# Mutating a nanobody against a bacterial DUF4258 domain-containing protein

The target, a bacterial DUF4258 domain-containing protein: MADIIFTQHALQRMSQRGFHRTDVFLALAIGKKIYAEGTLFVFLGKRCLTGFGNLAERLEGLTLVMEPKTNTLLTVYRNRRRPENIRHKERRFRRFTMKYKLLN

The starting nanobody, numbered sequentially along the chain: QVQLQESGGGSVQPGGSLTLSCAASGYTSGLTFSGWFRQAPGKENEGVAAILIQIGYTTYADSVKGRFTISRDNAKDTVYLRMNSLKPEDTAIYYCASVRSPFFLADNEFYWGQGTQVTVSS

A model of the two together, with the target as the first chain:
Amino acid sequence: MADIIFTQHALQRMSQRGFHRTDVFLALAIGKKIYAEGTLFVFLGKRCLTGFGNLAERLEGLTLVMEPKTNTLLTVYRNRRRPENIRHKERRFRRFTMKYKLLN
Amino acid sequence: QVQLQESGGGSVQPGGSLTLSCAASGYTSGLTFSGWFRQAPGKENEGVAAILIQIGYTTYADSVKGRFTISRDNAKDTVYLRMNSLKPEDTAIYYCASVRSPFFLADNEFYWGQGTQVTVSS
């Protein structure tokens, strides 16, 4: 059975931003998924978290950048903007993805 | 609607073991996520372990990796947390949560149990 691979870079970003591994799983279960050029973006917006309770504020804006073919979390960031801005970030992020190549 | 009932908490000495259960009842079809969270006095809520129900993937907080195991019995709609090598730091109220994520324009449904106390002390 395949698992979610957390890169060292992703783990470092999670630590810096206060995101936990369980938050990544929650985002995978309920987040808005945007596929762009072989990359999966998963966005936890305020709407996705309606009814989650006191923890929603900590999670709002969590954005996963994933390589779906390998189940690999490349990085995370917090984006409180609308999902269409993710596509613009996806283009800039793809230029930077070569810098943050997966370290398994 | 879904109701979650935790059980299996209690007091144990350091190094001991407990298994928590989270039984889901009601309309349980379509649950996609279950997880265990804990809160100790004066501390923020911490995600302990989670399972993606449809594909069976699991993850753990670093503080519990190798000691705790999350699993699910799909026939019983029950999620378990087996806790081995318990430490005083594991003392907390443990809550299970489950989520239904609809396929269409409806809000996610979040369900929380009432919590079960785990106390690890000499």

All structures and effects described here are computed predictions, not measurements, and real binding may differ.

## The aromatic contacts and the CDR3 loop

Modeling suggests that with Y57->H/F110->Q the binder loses much of its affinity for the target. In the starting design, Y57 in CDR2 lies against target A2, D3, I4 and F25 and hydrogen bonds to N71. Binder F110, in CDR3, covers target I30 and the stretch from L49 to F52. With both replaced, the binder has no reliable placement. Smaller, more polar side chains probably give up nonpolar contact at both sites, but their effects can't be separated.

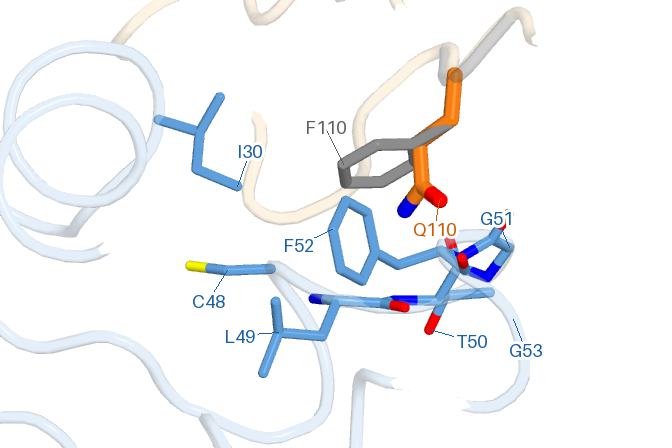
F110->Q laid onto the earlier pose near target I30 and C48 to G53, with the old side chain in gray, the new one in orange and target residues in blue. Throughout, dashed lines are the polar contacts of just the one model drawn; the text follows the consensus of the predictions, so the two can differ.

A quick pass on V99->W/F110->M predicts badly weakened binding compared with the starting design. Binder V99 in CDR3 only grazes target L26 and I30, and the mutant settles into no clear complex. Tryptophan may be too bulky for that space, or flexible methionine may be a poor substitute for the F110 ring.

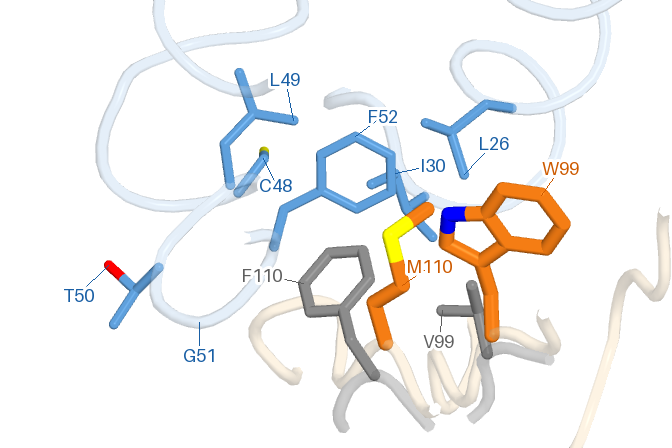
V99->W/F110->M laid onto the earlier pose, with target L26, I30 and C48 to F52.

Comparing V99->I/S101->F with the best design so far, still the starting one, the predicted advantage goes to the start by a wide margin. Binder S101, also in CDR3, sits just within reach of target A29 and I30. Both mutations add hydrophobic bulk beside a hydrophobic target helix, yet no dependable binding arrangement emerges. A light contact evidently need not mean there is room to fill.

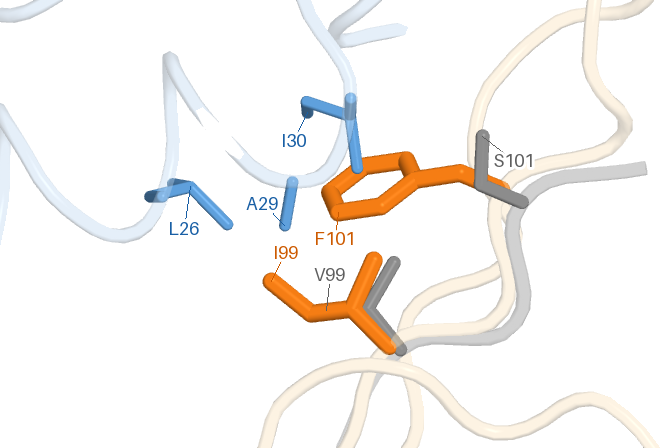
V99->I/S101->F laid onto the earlier pose beside target L26, A29 and I30.

Against the target, N108->P is expected to make a far worse binder. N108 in CDR3 rests on target I30 and hydrogen bonds to the backbone of target C48, and the proline variant can't be placed with confidence. Proline has no side-chain amide to make that bond, and it also restricts the loop's backbone. Either could explain the loss.

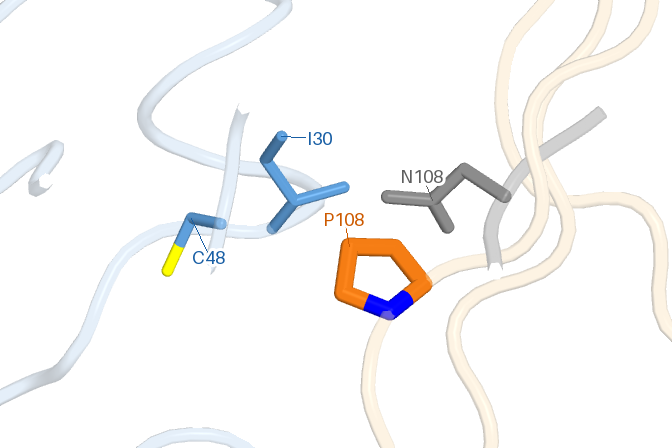
N108->P with target I30 and C48.

## The CDR2 loop near the target's N-terminus

Due to G56->K, the modeled interaction is severely undermined. Binder G56 has no consistent contact with the target, but with lysine there the whole complex becomes uncertain. The contacts don't explain this, though the loop may depend on a backbone shape that glycine adopts easily.

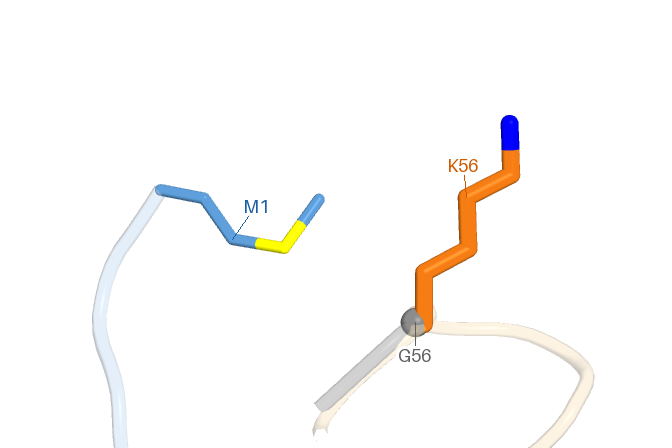
G56->K laid onto the earlier pose near target M1.

For the G56->S variant, the predicted strength of binding shrinks, plainly but less than with lysine. Again the binder finds no well-defined position. Since even a small, neutral side chain costs something, a need for glycine itself looks plausible, with lysine's size or charge perhaps adding to the penalty.

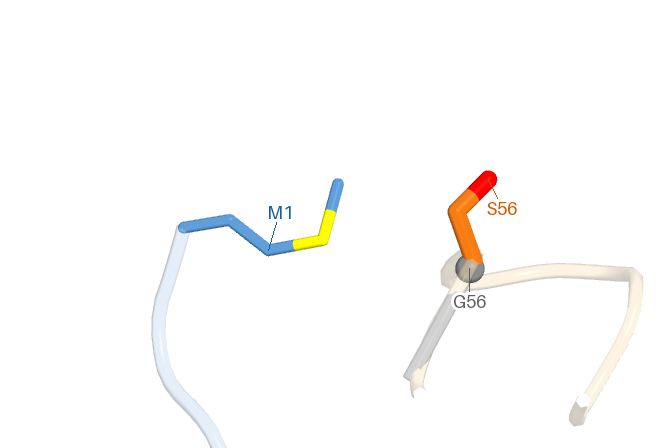
G56->S laid onto the earlier pose near target M1.

## The CDR3 and CDR2 flanks

Modeling suggests that upon S101->T/F110->Y the binder loses a great deal of affinity relative to the start. These are conservative mutations, adding a methyl near target A29 and I30 and a hydroxyl to the ring that meets target I30 and F52. Even so, the model no longer finds a convincing complex. Crowding or a poorly accommodated hydroxyl could be responsible.

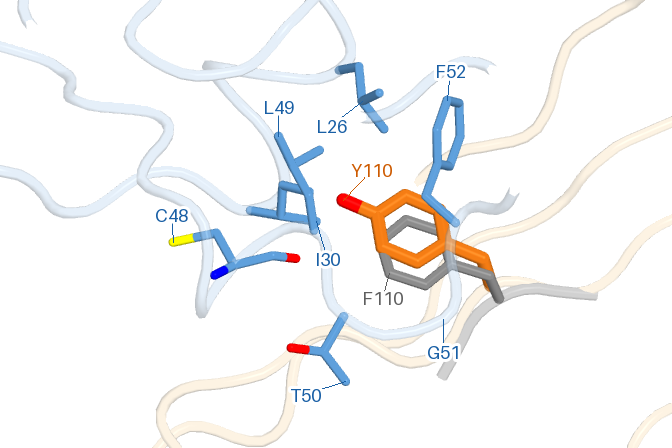
F110->Y laid onto the earlier pose, with target L26, I30 and C48 to F52.

On a quick pass, I55->T/Y57->S seems to help predicted binding, and this becomes the best design so far. Binder I55 has no steady partner, while T55 brushes target M1. Binder S57 keeps the contact with target F25 and hydrogen bonds to the backbone of target A2, giving up tyrosine's contacts with D3, I4 and N71. Nearby, binder L52 loses its contact with target A29.

A short polar side chain may suit the target's N-terminal backbone better than a large ring does, although T55 could share the credit. Both mutations are carried forward.

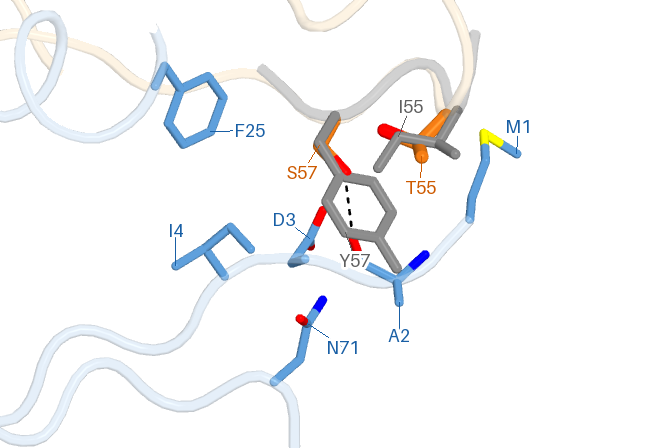
I55->T/Y57->S with target M1 to I4, F25 and N71.

## Along the target helix from R21 to I30

Setting S101->D against the new best design so far, predicted binding strongly favors keeping serine. Binder S101 lightly touches target A29 and I30, while D101 retains only the faint contact with A29. That difference hardly explains so large a drop. One possibility is that a charged carboxylate is costly beside nonpolar residues that offer it no partner.

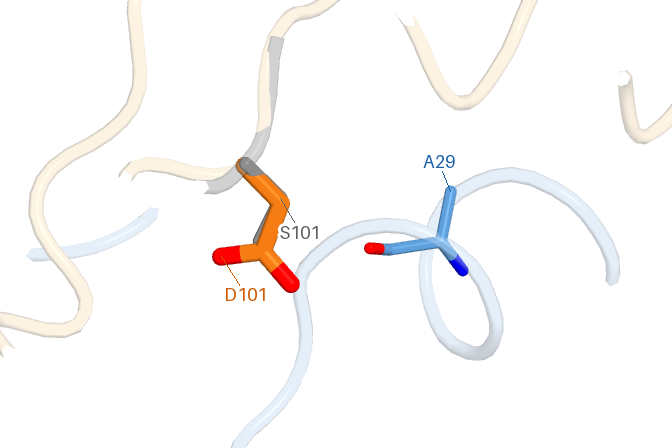
S101->D near target A29, with the old binder laid onto the new pose.

Against this target, F33->I makes for a much worse binder in the prediction. F33 in CDR1 sits against target F25, L26 and A29, and isoleucine reaches the same residues. However, the binder shifts, so that its V99 gains contact with target F52 while its L52 comes off target L28. The flat ring may seat the binder on the helix in a way that a branched side chain can't, despite having the same neighbors.

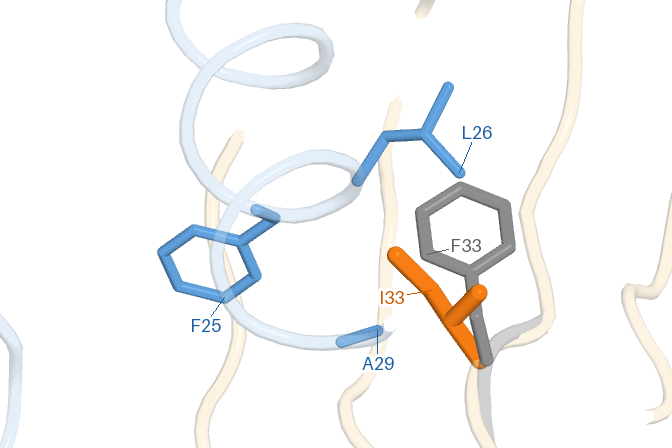
F33->I with target F25, L26 and A29, the old binder laid onto the new pose.

Due to T32->V, the predicted interaction is reinforced. Binder T32 in CDR1 only skims target A29, whereas valine packs against it. Elsewhere, binder L52 regains target A29, binder D107 picks up target T50, and binder V99 trades target I30 for F52.

Valine has nearly the shape of threonine, with a methyl in place of the hydroxyl. The likely benefit is a better match to alanine's nonpolar side chain with little added bulk. V32 joins T55 and S57 in the best design so far.

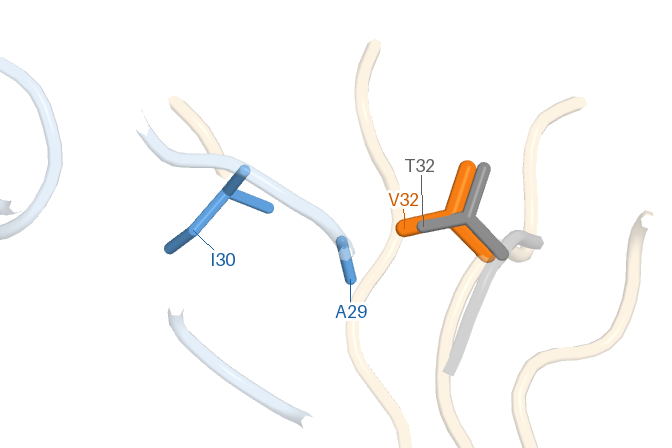
T32->V beside target A29 and I30.

For the F33->L/T59->E variant, the expected strength of binding falls sharply. At this stage binder F33 contacts target F25 and L26, and T59 in CDR2 lies against target R21, T22 and F25. Glutamate could in principle pair with R21, but the complex is too uncertain to show any such bridge. Losing the ring, or putting a charge beside target F25, could account for the result.

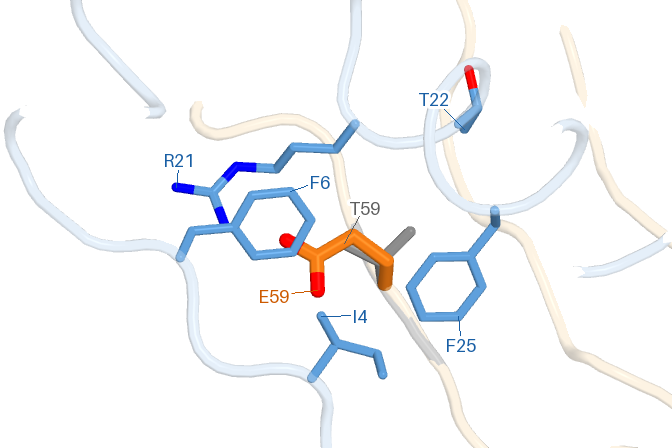
T59->E laid onto the earlier pose, with target I4, F6, R21, T22 and F25.

Modeling suggests that L52->Q costs the binder much of its affinity. L52 in CDR2 spans target F25, L28 and A29, while glutamine holds only F25 and adds a hydrogen bond to its backbone. Binder V32 also loses target A29, and binder V99 and N108 lose target F52, although binder F110 picks up target I30, L49 and G51. The new hydrogen bond apparently can't repay the lost hydrophobic fit.

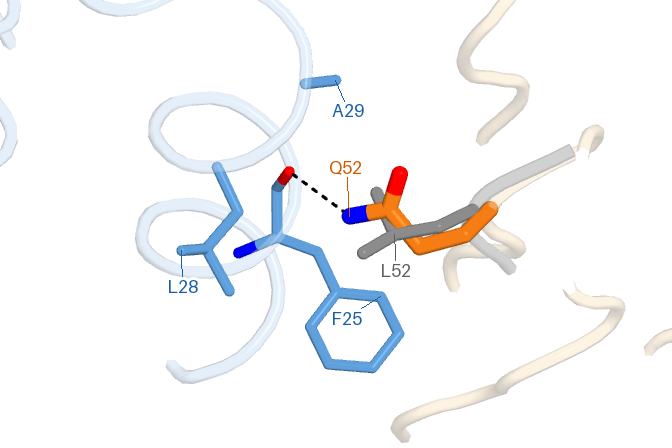
L52->Q with target F25, L28 and A29.

A quick look at V32->F/S57->N points to a heavy loss of predicted binding. Binder V32 fits against target A29 and binder S57 bonds to the backbone of target A2, but with both enlarged the model can't settle on a placement. Phenylalanine may overfill the space at A29, or asparagine may miss serine's hydrogen bond geometry.

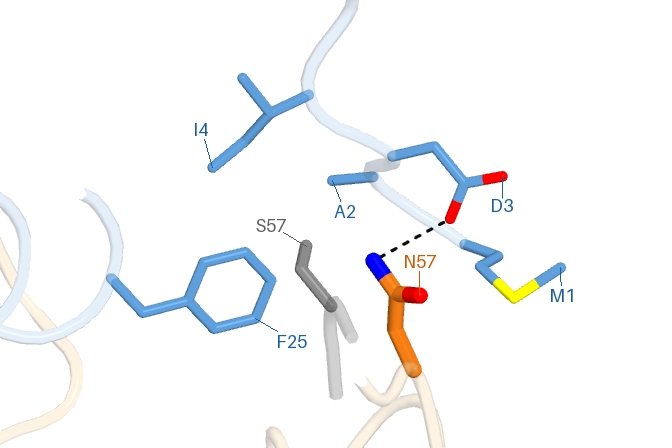
S57->N with target M1 to I4 and F25.

## Around target F52 and L26

Between V99->G/L105->M and the best design so far, the computed advantage lies firmly with the latter. Binder V99 now bridges target L26 and F52, while L105, further along CDR3, only just reaches target R47. The mutant yields no trustworthy complex. Glycine removes the bridging side chain and may loosen the loop, which makes it the likelier cause, though neither mutation is tested alone.

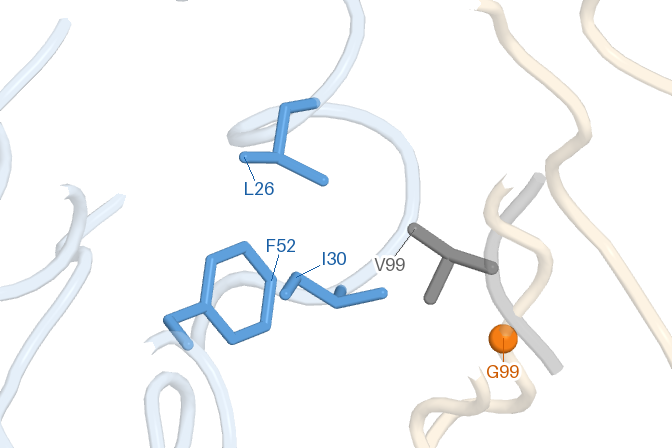
V99->G with target L26, I30 and F52.

Against the target, D107->N/F110->L is predicted to make a better binder, and both mutations are kept. Binder N107 touches target T50 just as aspartate does. Binder F110 by now lies against target F52 and L55, and leucine keeps only F52.

The contacts alone don't explain the gain. Removing a charge beside T50 may help, or leucine may fit more comfortably against F52. The earlier replacements of F110 come with other partner mutations and in a different background, so they don't show that leucine is uniquely suitable.

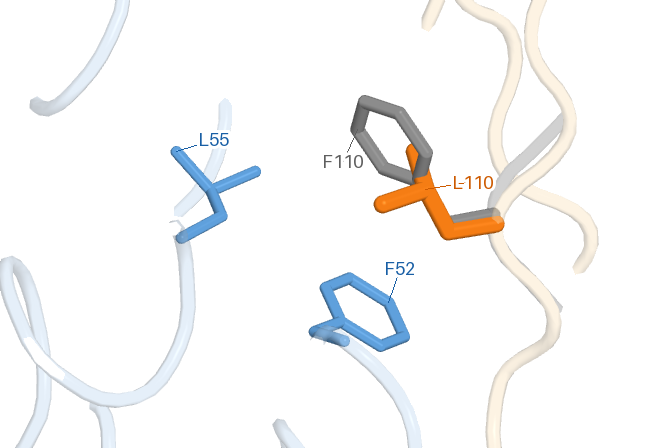
F110->L with target F52 and L55.

With F33->D/E109->V added to that design, the modeled interaction is badly undermined. Binder F33 covers target F25 and L26, whereas E109 in CDR3 makes only glancing contact with target F52. The variant has no clear position on the target. A short, charged side chain on the hydrophobic helix face is the natural suspect, consistent with the loss from F33->I alone, but V109 may contribute.

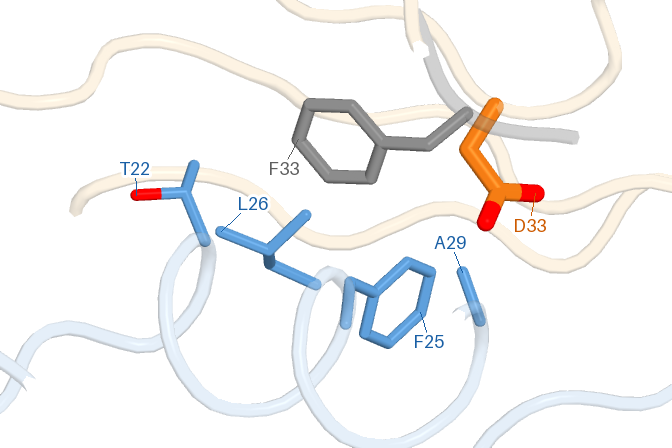
F33->D laid onto the earlier pose, with target T22, F25, L26 and A29.

## The whole interface

The best design overall carries T32->V/I55->T/Y57->S/D107->N/F110->L. It is predicted to bind far better than the start, with a confidently modeled interface.

Its sequence: QVQLQESGGGSVQPGGSLTLSCAASGYTSGLVFSGWFRQAPGKENEGVAAILIQTGSTTYADSVKGRFTISRDNAKDTVYLRMNSLKPEDTAIYYCASVRSPFFLANNELYWGQGTQVTVSS

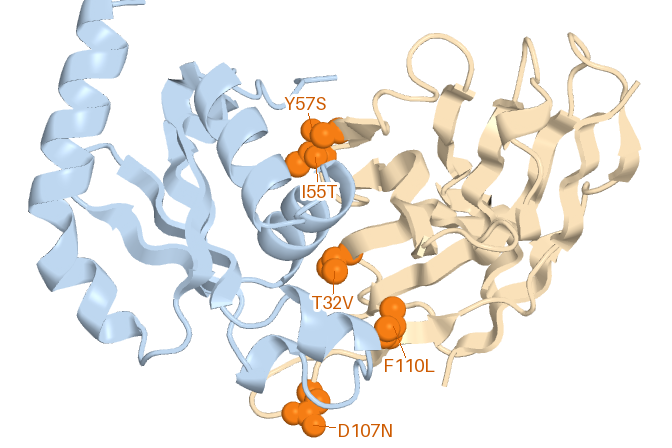
The final complex, with the target in pale blue, the binder in pale orange and the side chains that differ from the start as orange spheres.

The predictions favor a close, nonpolar fit to the target helix that carries F25, L26, L28 and A29. On the binder, that means an aromatic F33 over F25 and L26, L52 across F25, L28 and A29, and a compact V32 against A29. The binder's small A50 and T59 sit against target T22 and F25, and its framework residue D62 forms a salt bridge with target R21, though none of these is tested alone.

On one flank, the favored design surrounds target F52 with the aliphatic binder residues V99 and L110, and sets a neutral N107 against target T50. Binder N108 contacts target I30 and F52 while bonding to the backbone of C48. On the other flank, a short S57 bonds to the backbone of target A2. The support for T55 with S57, and for N107 with L110, applies to each pair together.

The predictions argue against replacing binder G56, removing the ring at 33, putting glutamine at 52, aspartate at 101 or proline at 108. Designs with large aromatics at 32, 99 or 101 also fare badly, though always alongside another mutation. Overall, they favor hydrophobic side chains sized to fit the helix and target F52, with neutral polar groups where the target's backbone is within reach.